The binder covered a patch of strands and loops on a CUB domain of human cubilin, where a largely nonpolar surface is bordered by acidic side chains.

Target sequence: CGGNVYIHDADSAGYVTSPNHPHNYPPHADCIWILAAPPETRIQLQFEDRFDIEVTPNCTSNYLELRDGVDSDAPILSKFCGTSLPSSQWSSGEVMYLRFRSDNSPTHVGFKAKYSIA

Starting minibinder, 93 residues: LRRLIRILRELLRLLDEFPDDFDLFKFWVRWFIRELEKIEASGSGDAERELRRVKRIIRRLIRLMMRYLKKNHPEAYRELKRIMRRVLRVASQ

Backbone model:
Amino acid sequence: CGGNVYIHDADSAGYVTSPNHPHNYPPHADCIWILAAPPETRIQLQFEDRFDIEVTPNCTSNYLELRDGVDSDAPILSKFCGTSLPSSQWSSGEVMYLRFRSDNSPTHVGFKAKYSIA
Amino acid sequence: LRRLIRILRELLRLLDEFPDDFDLFKFWVRWFIRELEKIEASGSGDAERELRRVKRIIRRLIRLMMRYLKKNHPEAYRELKRIMRRVLRVASQ
């Protein structure tokens, strides 16, 4: 799971999902995506359908984490768990880092996010 | 302008030589070359302003690339850092 995704233009929208979506994600997942866009564009993530990631305090063990950059040291944008569908997320520039983690807790449908550029 | 395009083409060639998947970085470098070639061909009154804008973008994204490679692909970084630094130097002129 994970990988580099480059978004060539406005017509190149696509999806990033938790593993096995629309079925439940597996335990012990650790997926990292780096989304990249053409220079002078920004990346939008729009969440669709159900969002359900096992709740832990401060989303420490099961989460979708977004960062504004190319690695785990980049400034955090958001970190999600639970059942609330997140609002749209935007990078400040041409890259966005995504990490999905799960532990041995019960699993759920996870997420489906549409990426696009503006 | 021609010197920067030539250096960027060499960087693109070197990125292709690694077994690692650097398609992200090749995508950006191709964009840099394409934009610089447009500026060279245009002859517009705004060419100098556009060149300064593209150079700023090049510097920012090459620095991101260097940071990523240093952390995640140190062997590639050691081989690519000289040419990436050269890009930064010429893009600052």
């Amino acid at each position: 799971c994970g990988g580099n995704v480059y978004i060539h233009d406005a017509d190149s929208a696509g999806y990033v999902t938790s593993p096995n979506h629309p079925h439940n994600y597996p335990p012990h997942a650790d997926c990292i995506w780096i989304l990249a866009a053409p220079p002078e564009t920004r990346i939008q993530l729009q969440f669709e359908d159900r969002f359900d990631i096992e709740v832990t305090p401060n989303c420490t063990s099961n989460y979708l984490e977004l960062r504004d950059g190319v690695d785990s040291d980049a400034p955090i944008l958001s970190k999600f768990c639970g059942t609330s569908l997140p609002s749209s997320q935007w990078s400040s520039g041409e890259v966005m880092y995504l990490r999905f983690r799960s532990d041995n807790s019960p699993t759920h449908v996870g997420f489906k996010a549409k990426y696009s550029i503006a | 302008l021609r010197r920067l395009i030539r250096i960027l083409r060499e960087l693109l060639r070197l990125l292709d030589e690694f077994p690692d998947d650097f398609d992200l970085f090749k995508f950006w470098v191709r964009w840099f070359i394409r934009e610089l070639e447009k500026i060279e061909a245009s002859g517009s009154g705004d060419a100098e302003r556009e060149l300064r804008r593209v150079k700023r973008i090049i510097r920012r994204l090459i620095r991101l690339m260097m940071r990523y490679l240093k952390k995640n692909h140190p062997e590639a970084y050691r081989e690519l850092k000289r040419i990436m630094r050269r890009v930064l130097r010429v893009a600052s002129q």

All structures and outcomes described here were computed, and none was tested experimentally.

In the starting design, binder helix 2 laid L24, F27, W28 and W31 across the target surface around Y6, A36 and P39. Helix 3 added nonpolar contacts, and its R53, R60 and K71 formed salt bridges with target E40, E94 and D73, respectively. Each mutant was made from the running best, and its substitutions were carried forward only where stated.

## Mutant 1: D23N

For D23N, the model expected binding to hold. In helix 2, the aspartate had only grazed target Y6. The asparagine rested against that ring, and the backbone of binder L24 gained a hydrogen bond to it, without evident benefit.

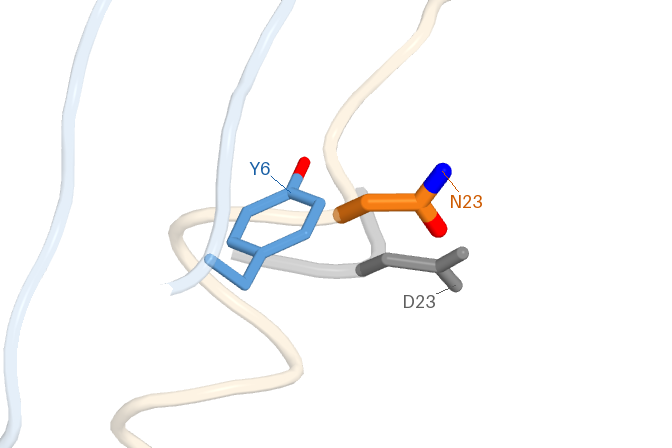
D23N beside target Y6, with the old side chain gray, the new one orange and target residues blue. Only one of the repeated predictions is pictured each time, with dashes for its possible hydrogen bonds; the discussion ignores those that don't recur across predictions.

## Mutant 2: F22L+N72H

Swapped into the running best, F22L+N72H boosted predicted binding and was carried forward. Binder loop position 22 made no lasting target contact before or after. In helix 3, H72 packed against and hydrogen-bonded to target D71, which the asparagine had not engaged. Helix 2 also gained contacts with target Y6, A36 and E94. The histidine seemed the likelier contributor, but neither substitution was tested alone.

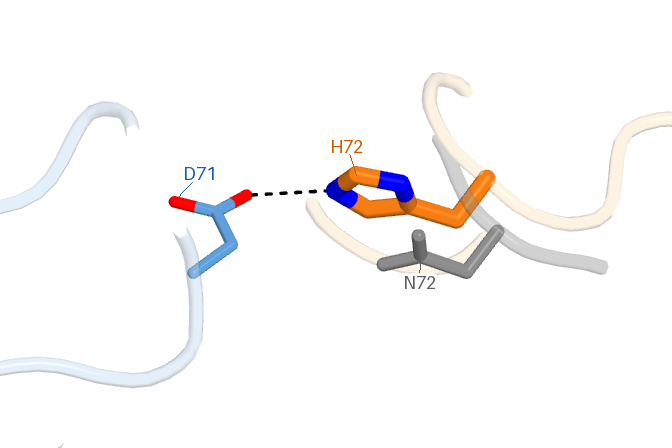
N72H beside target D71.

## Mutant 3: D23N+K81R

All told, D23N+K81R was predicted to bind about as well as the running best. Binder residue 23 lay against target Y6 as either acid or amide, again suggesting that its charge mattered little. Position 81, in helix 4, stayed out of the interface.

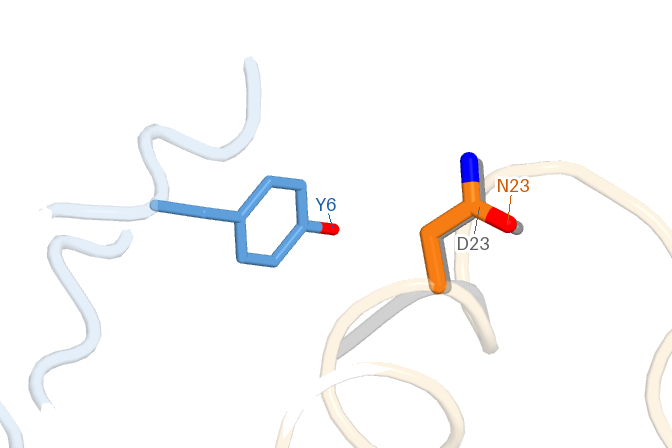
D23N with target Y6.

## Mutant 4: W31R

For W31R, the model expected binding to fall sharply. Arginine kept this helix 2 position against target P38 and P39, but binder W28 and L61 lost contact with P39 as binder F32 gained it. The broad indole probably suited the proline rings better than a flexible, charged chain did.

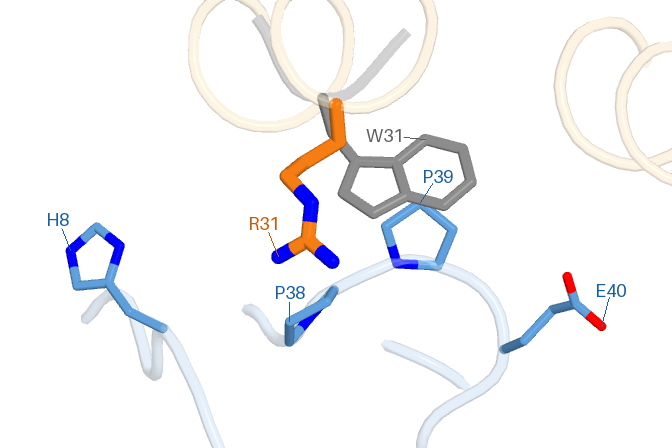
W31R with target H8, P38, P39 and E40.

## Mutant 5: L61K+Y68A

Introducing L61K+Y68A into helix 3 impaired predicted binding. The lysine traded nonpolar contact with target P39 for a salt bridge to target E94, while alanine gave up the tyrosine's contact with target V70. Binder F27 and W28 also lost contacts. The lost packing apparently outweighed the new charge pair.

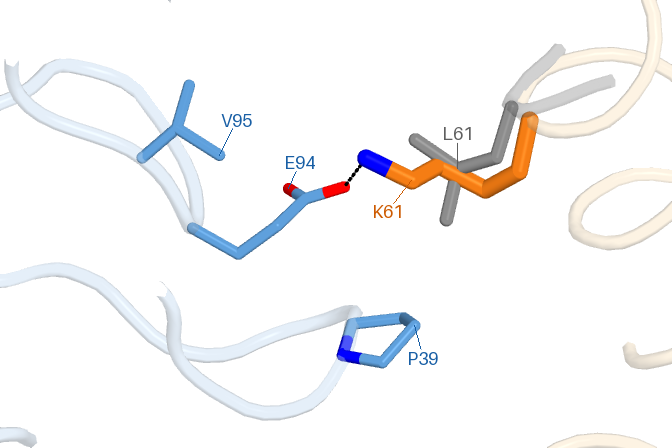
L61K with target P39, E94 and V95.

## Mutant 6: L24F

Overall, the L24F mutant was predicted to bind far more strongly, and it became the running best. In helix 2, leucine had engaged only target Y6. Phenylalanine gave up the backbone hydrogen bond there but spanned target N4, Y6, I34 and A36, suggesting that its flat ring covered the strands more fully. The backbone of binder D21 also gained a hydrogen bond to target N4, and binder W28 and Y68 reached target Y6 and I34, respectively.

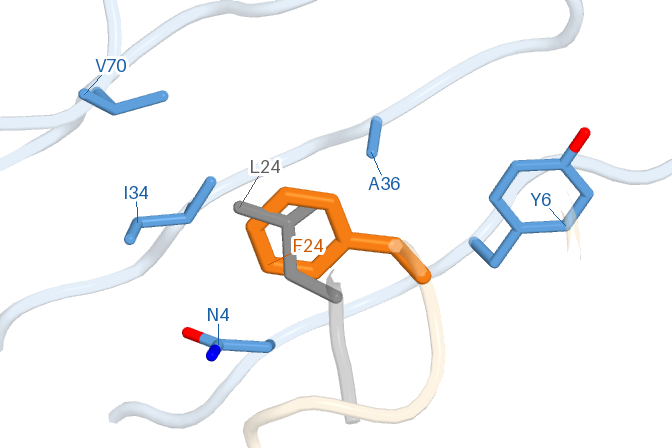
L24F with target N4, Y6, I34, A36 and V70.

## Mutant 7: D21P

For D21P, computed binding dropped steeply. This binder loop residue lost its backbone hydrogen bond to target N4, and binder F24 lost contact with the same asparagine. Proline lacks an amide hydrogen and restricts the backbone, either of which could have disturbed this edge of the interface.

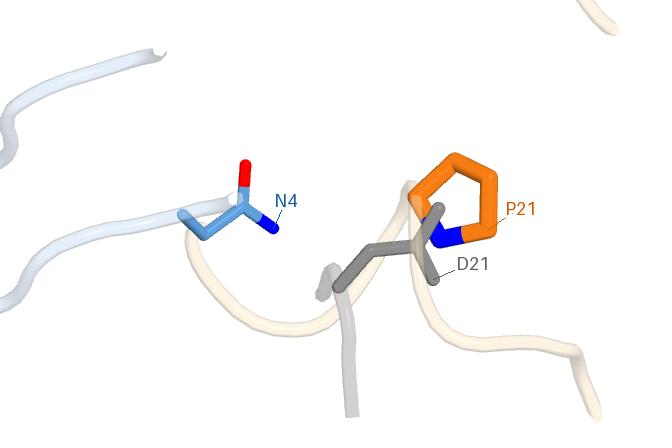
D21P beside target N4.

## Mutant 8: F27E+R67K

Placed in the running best, F27E+R67K left predicted binding essentially unaltered. Glutamate lay against target Y6 and H8 as phenylalanine had, so a ring appeared unnecessary at binder position 27. Position 67, in helix 3, made no persistent target contact with either side chain.

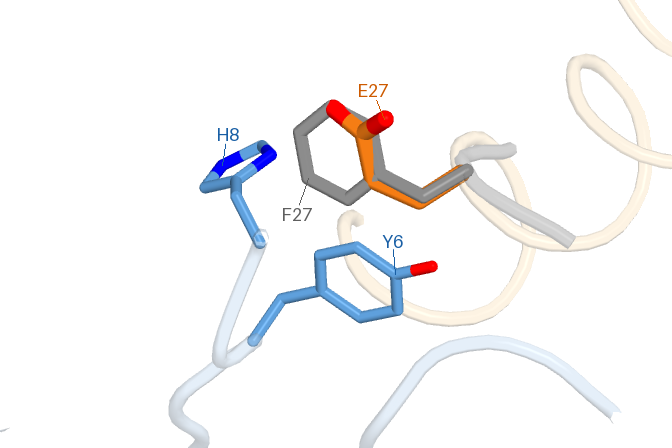
F27E with target Y6 and H8.

## Mutant 9: D21E+F24L

On balance, D21E+F24L bound more weakly in the model. Glutamate preserved the backbone hydrogen bond to target N4. Leucine touched target Y6 and A36 and regained its backbone bond to Y6, but did not reach N4 or I34. Reduced coverage of the strands was the likely cost, although the glutamate may have contributed.

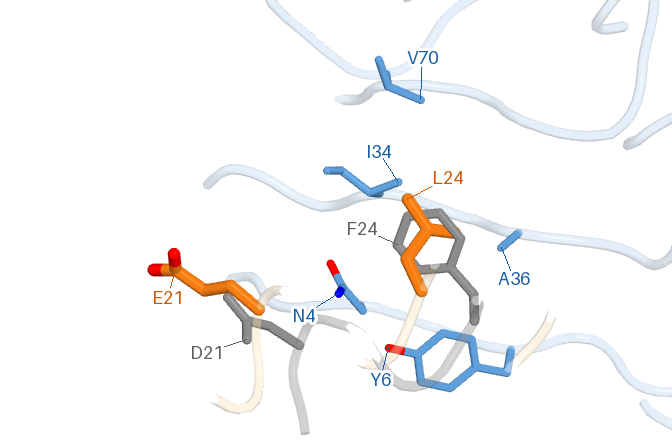
D21E+F24L with target N4, Y6, I34 and A36.

## Mutant 10: W28M+L61Y

For W28M+L61Y, the model expected a large fall in binding. The tryptophan had touched target Y6, P39 and V95 and hydrogen-bonded to the backbone of target A37. Methionine, which has no side-chain donor, kept only P39. The tyrosine lost the leucine's contact with that proline and merely brushed target E94. Either substitution could have been responsible.

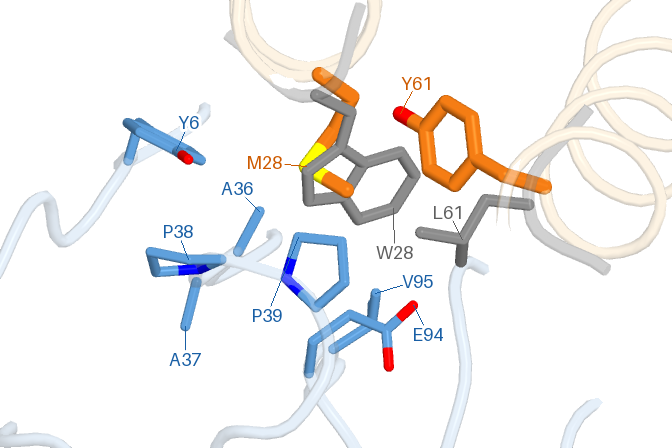
W28M+L61Y with target Y6, A37, P39, E94 and V95.

## Mutant 11: D21N+F24L

Introducing D21N+F24L severely impaired predicted binding. Asparagine lost the backbone hydrogen bond to target N4, and leucine reached only target N4 and Y6. The binder shifted, and its W28 came away from target Y6, P39 and V95. The loss exceeded that of D21E+F24L, suggesting that an acidic residue 21 helped position the loop.

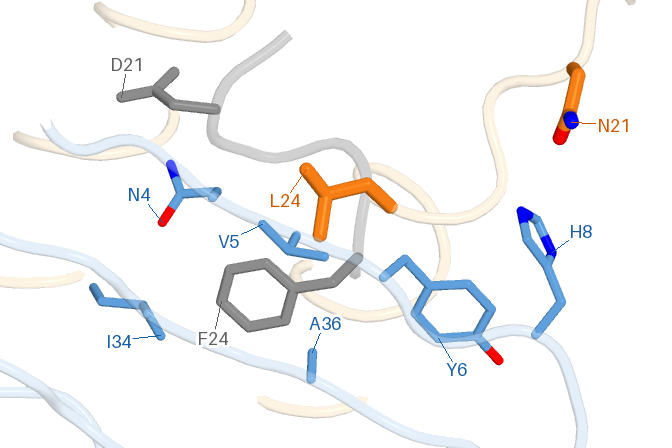
D21N+F24L with target N4, Y6, I34 and A36.

## Mutant 12: L64H

All told, the L64H mutant was predicted to bind far more weakly. In helix 3, histidine kept the leucine's contact with target V70 and added V95, but binder K71 and H72 lost their polar bonds to target D71. A polar ring was probably a poor match for the two valines.

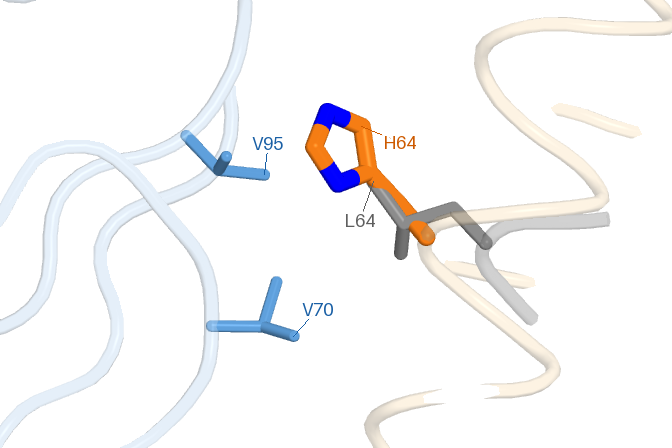
L64H with target V70 and V95.

## Mutant 13: W28V+W31D

For W28V+W31D, the model expected binding to fall drastically and could not place the binder reliably. Both tryptophans had covered target P39, and W28 had bonded to the target backbone. A small branched residue and an acid presumably could not replace them, though the new contacts were unknown.

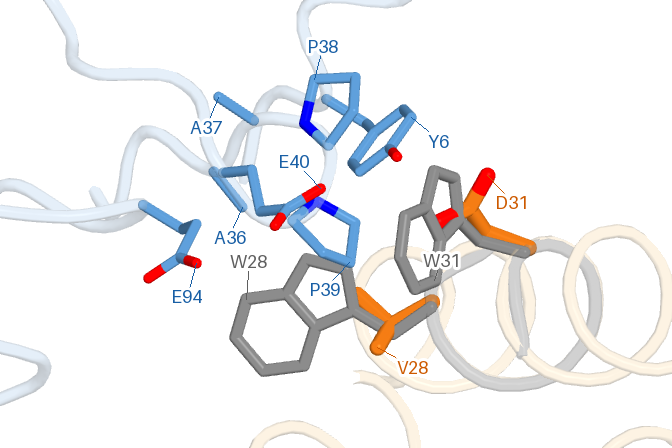
W28V+W31D laid onto the running best's pose, with target Y6, A37, P38 and P39.

## Mutant 14: L64F

Swapped into the running best, L64F reduced predicted binding. Phenylalanine touched target V95 as well as the leucine's partner, V70, so the contacts did not explain the decline. Together with L64H, this suggested a site that accommodated rings poorly, especially polar ones.

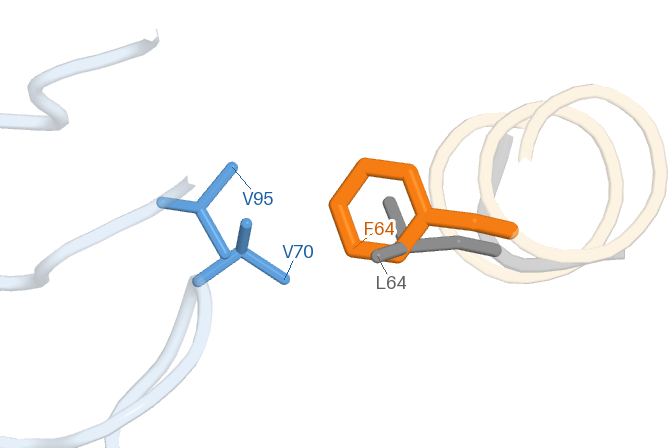
L64F with target V70 and V95.

## Mutant 15: R53M

The R53M mutant bound more weakly in the model. From helix 3, arginine had lain against target E40 and formed a salt bridge with it. Methionine, long but uncharged, made no stable target contact, pointing to a role for the charge.

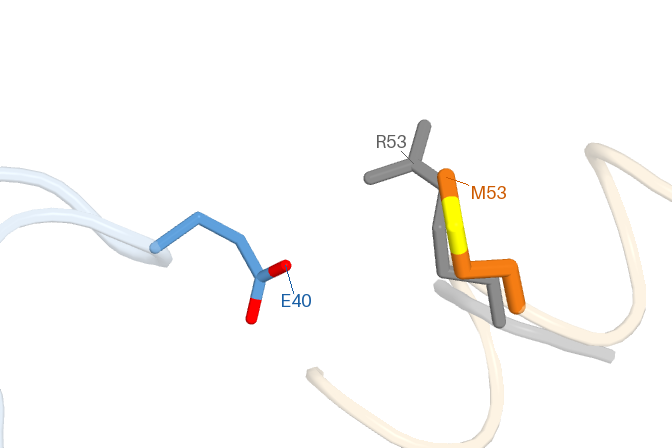
R53M beside target E40.

## Mutant 16: R60E

For R60E, expected binding fell steeply, and no dependable bound arrangement emerged. This helix 3 arginine had formed a salt bridge with target E94. Glutamate would replace that attraction with repulsion.

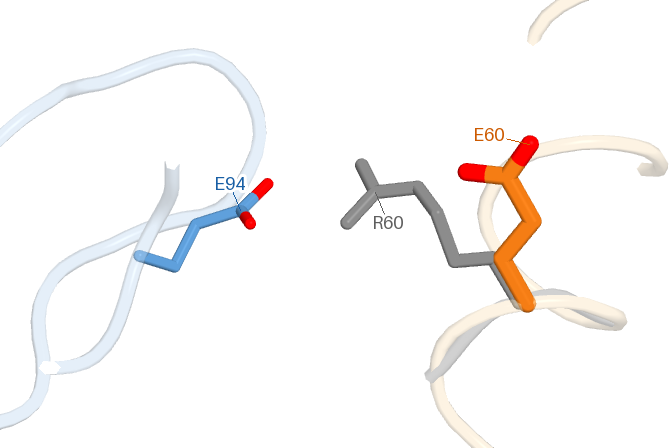
R60E laid onto the running best's pose, beside target E94.

## Mutant 17: F27E+R60H

Introducing F27E+R60H impaired predicted binding. Binder residue 27 retained its contacts with target Y6 and H8, but histidine, shorter than arginine and mostly neutral, lost the salt bridge to target E94. Because F27E had been tolerated alongside R67K, R60H was the likelier cause.

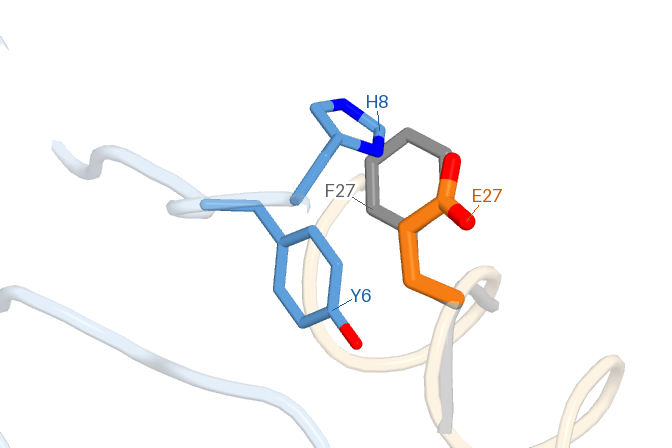
F27E beside target Y6 and H8.

## Mutant 18: F27M

Overall, the F27M mutant was predicted to bind much like the running best. Methionine took over the ring's contacts with target Y6 and H8, further evidence of a permissive position.

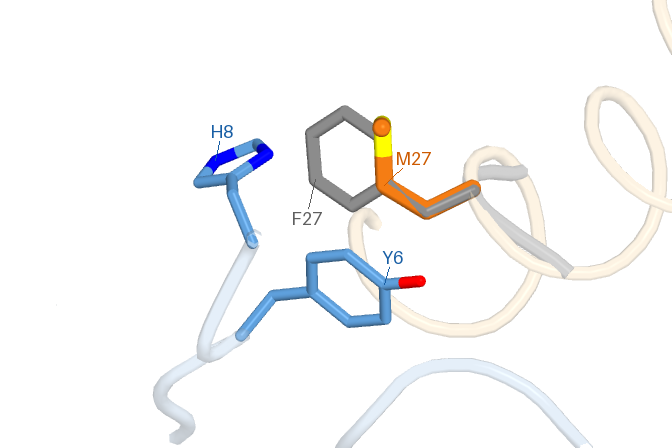
F27M with target Y6 and H8.

## Mutant 19: R60V

For R60V, the model expected a large drop in binding and left the binder's placement uncertain. Valine could neither pair with target E94 nor repel it, so repulsion was not needed for a large loss. The missing salt bridge probably mattered, perhaps compounded by valine's low helix propensity.

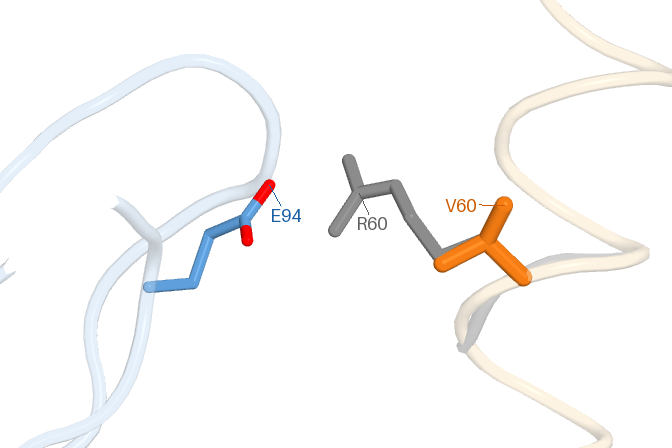
R60V laid onto the running best's pose, beside target E94.

## Final design and target preferences

The overall best design carried F22L+L24F+N72H. It was predicted to bind far more strongly than the start, with a confidently modelled interface.

Final sequence: LRRLIRILRELLRLLDEFPDDLDFFKFWVRWFIRELEKIEASGSGDAERELRRVKRIIRRLIRLMMRYLKKHHPEAYRELKRIMRRVLRVASQ

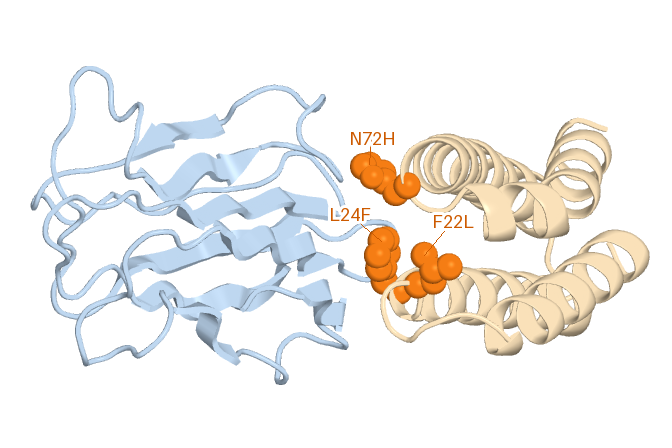
The final complex, with the target pale blue, the binder pale orange and the side chains of F22L+L24F+N72H as orange spheres.

The predictions favored a nonpolar center with polar contacts around it. At the center, binder F24 covered the target strands around Y6 and I34, and tryptophans 28 and 31 lay against target P39, with W28 also bonding to the backbone of target A37. Binder I57, L61, L64 and Y68 completed the packing, although I57 was never varied and L61 and Y68 were changed only in double mutants. At the rim, the predictions favored arginines at 53 and 60 opposite target E40 and E94, and an acidic residue 21 with its backbone bonded to target N4. Binder K71, never varied, and H72, introduced with F22L, engaged the target's acidic loop around D71.

Binder positions 23, 27, 67 and 81 tolerated the substitutions tried. The predictions argued against shrinking F24, replacing the two interface tryptophans, putting proline at 21 or a ring at 64, and removing the positive charge at 53 or 60.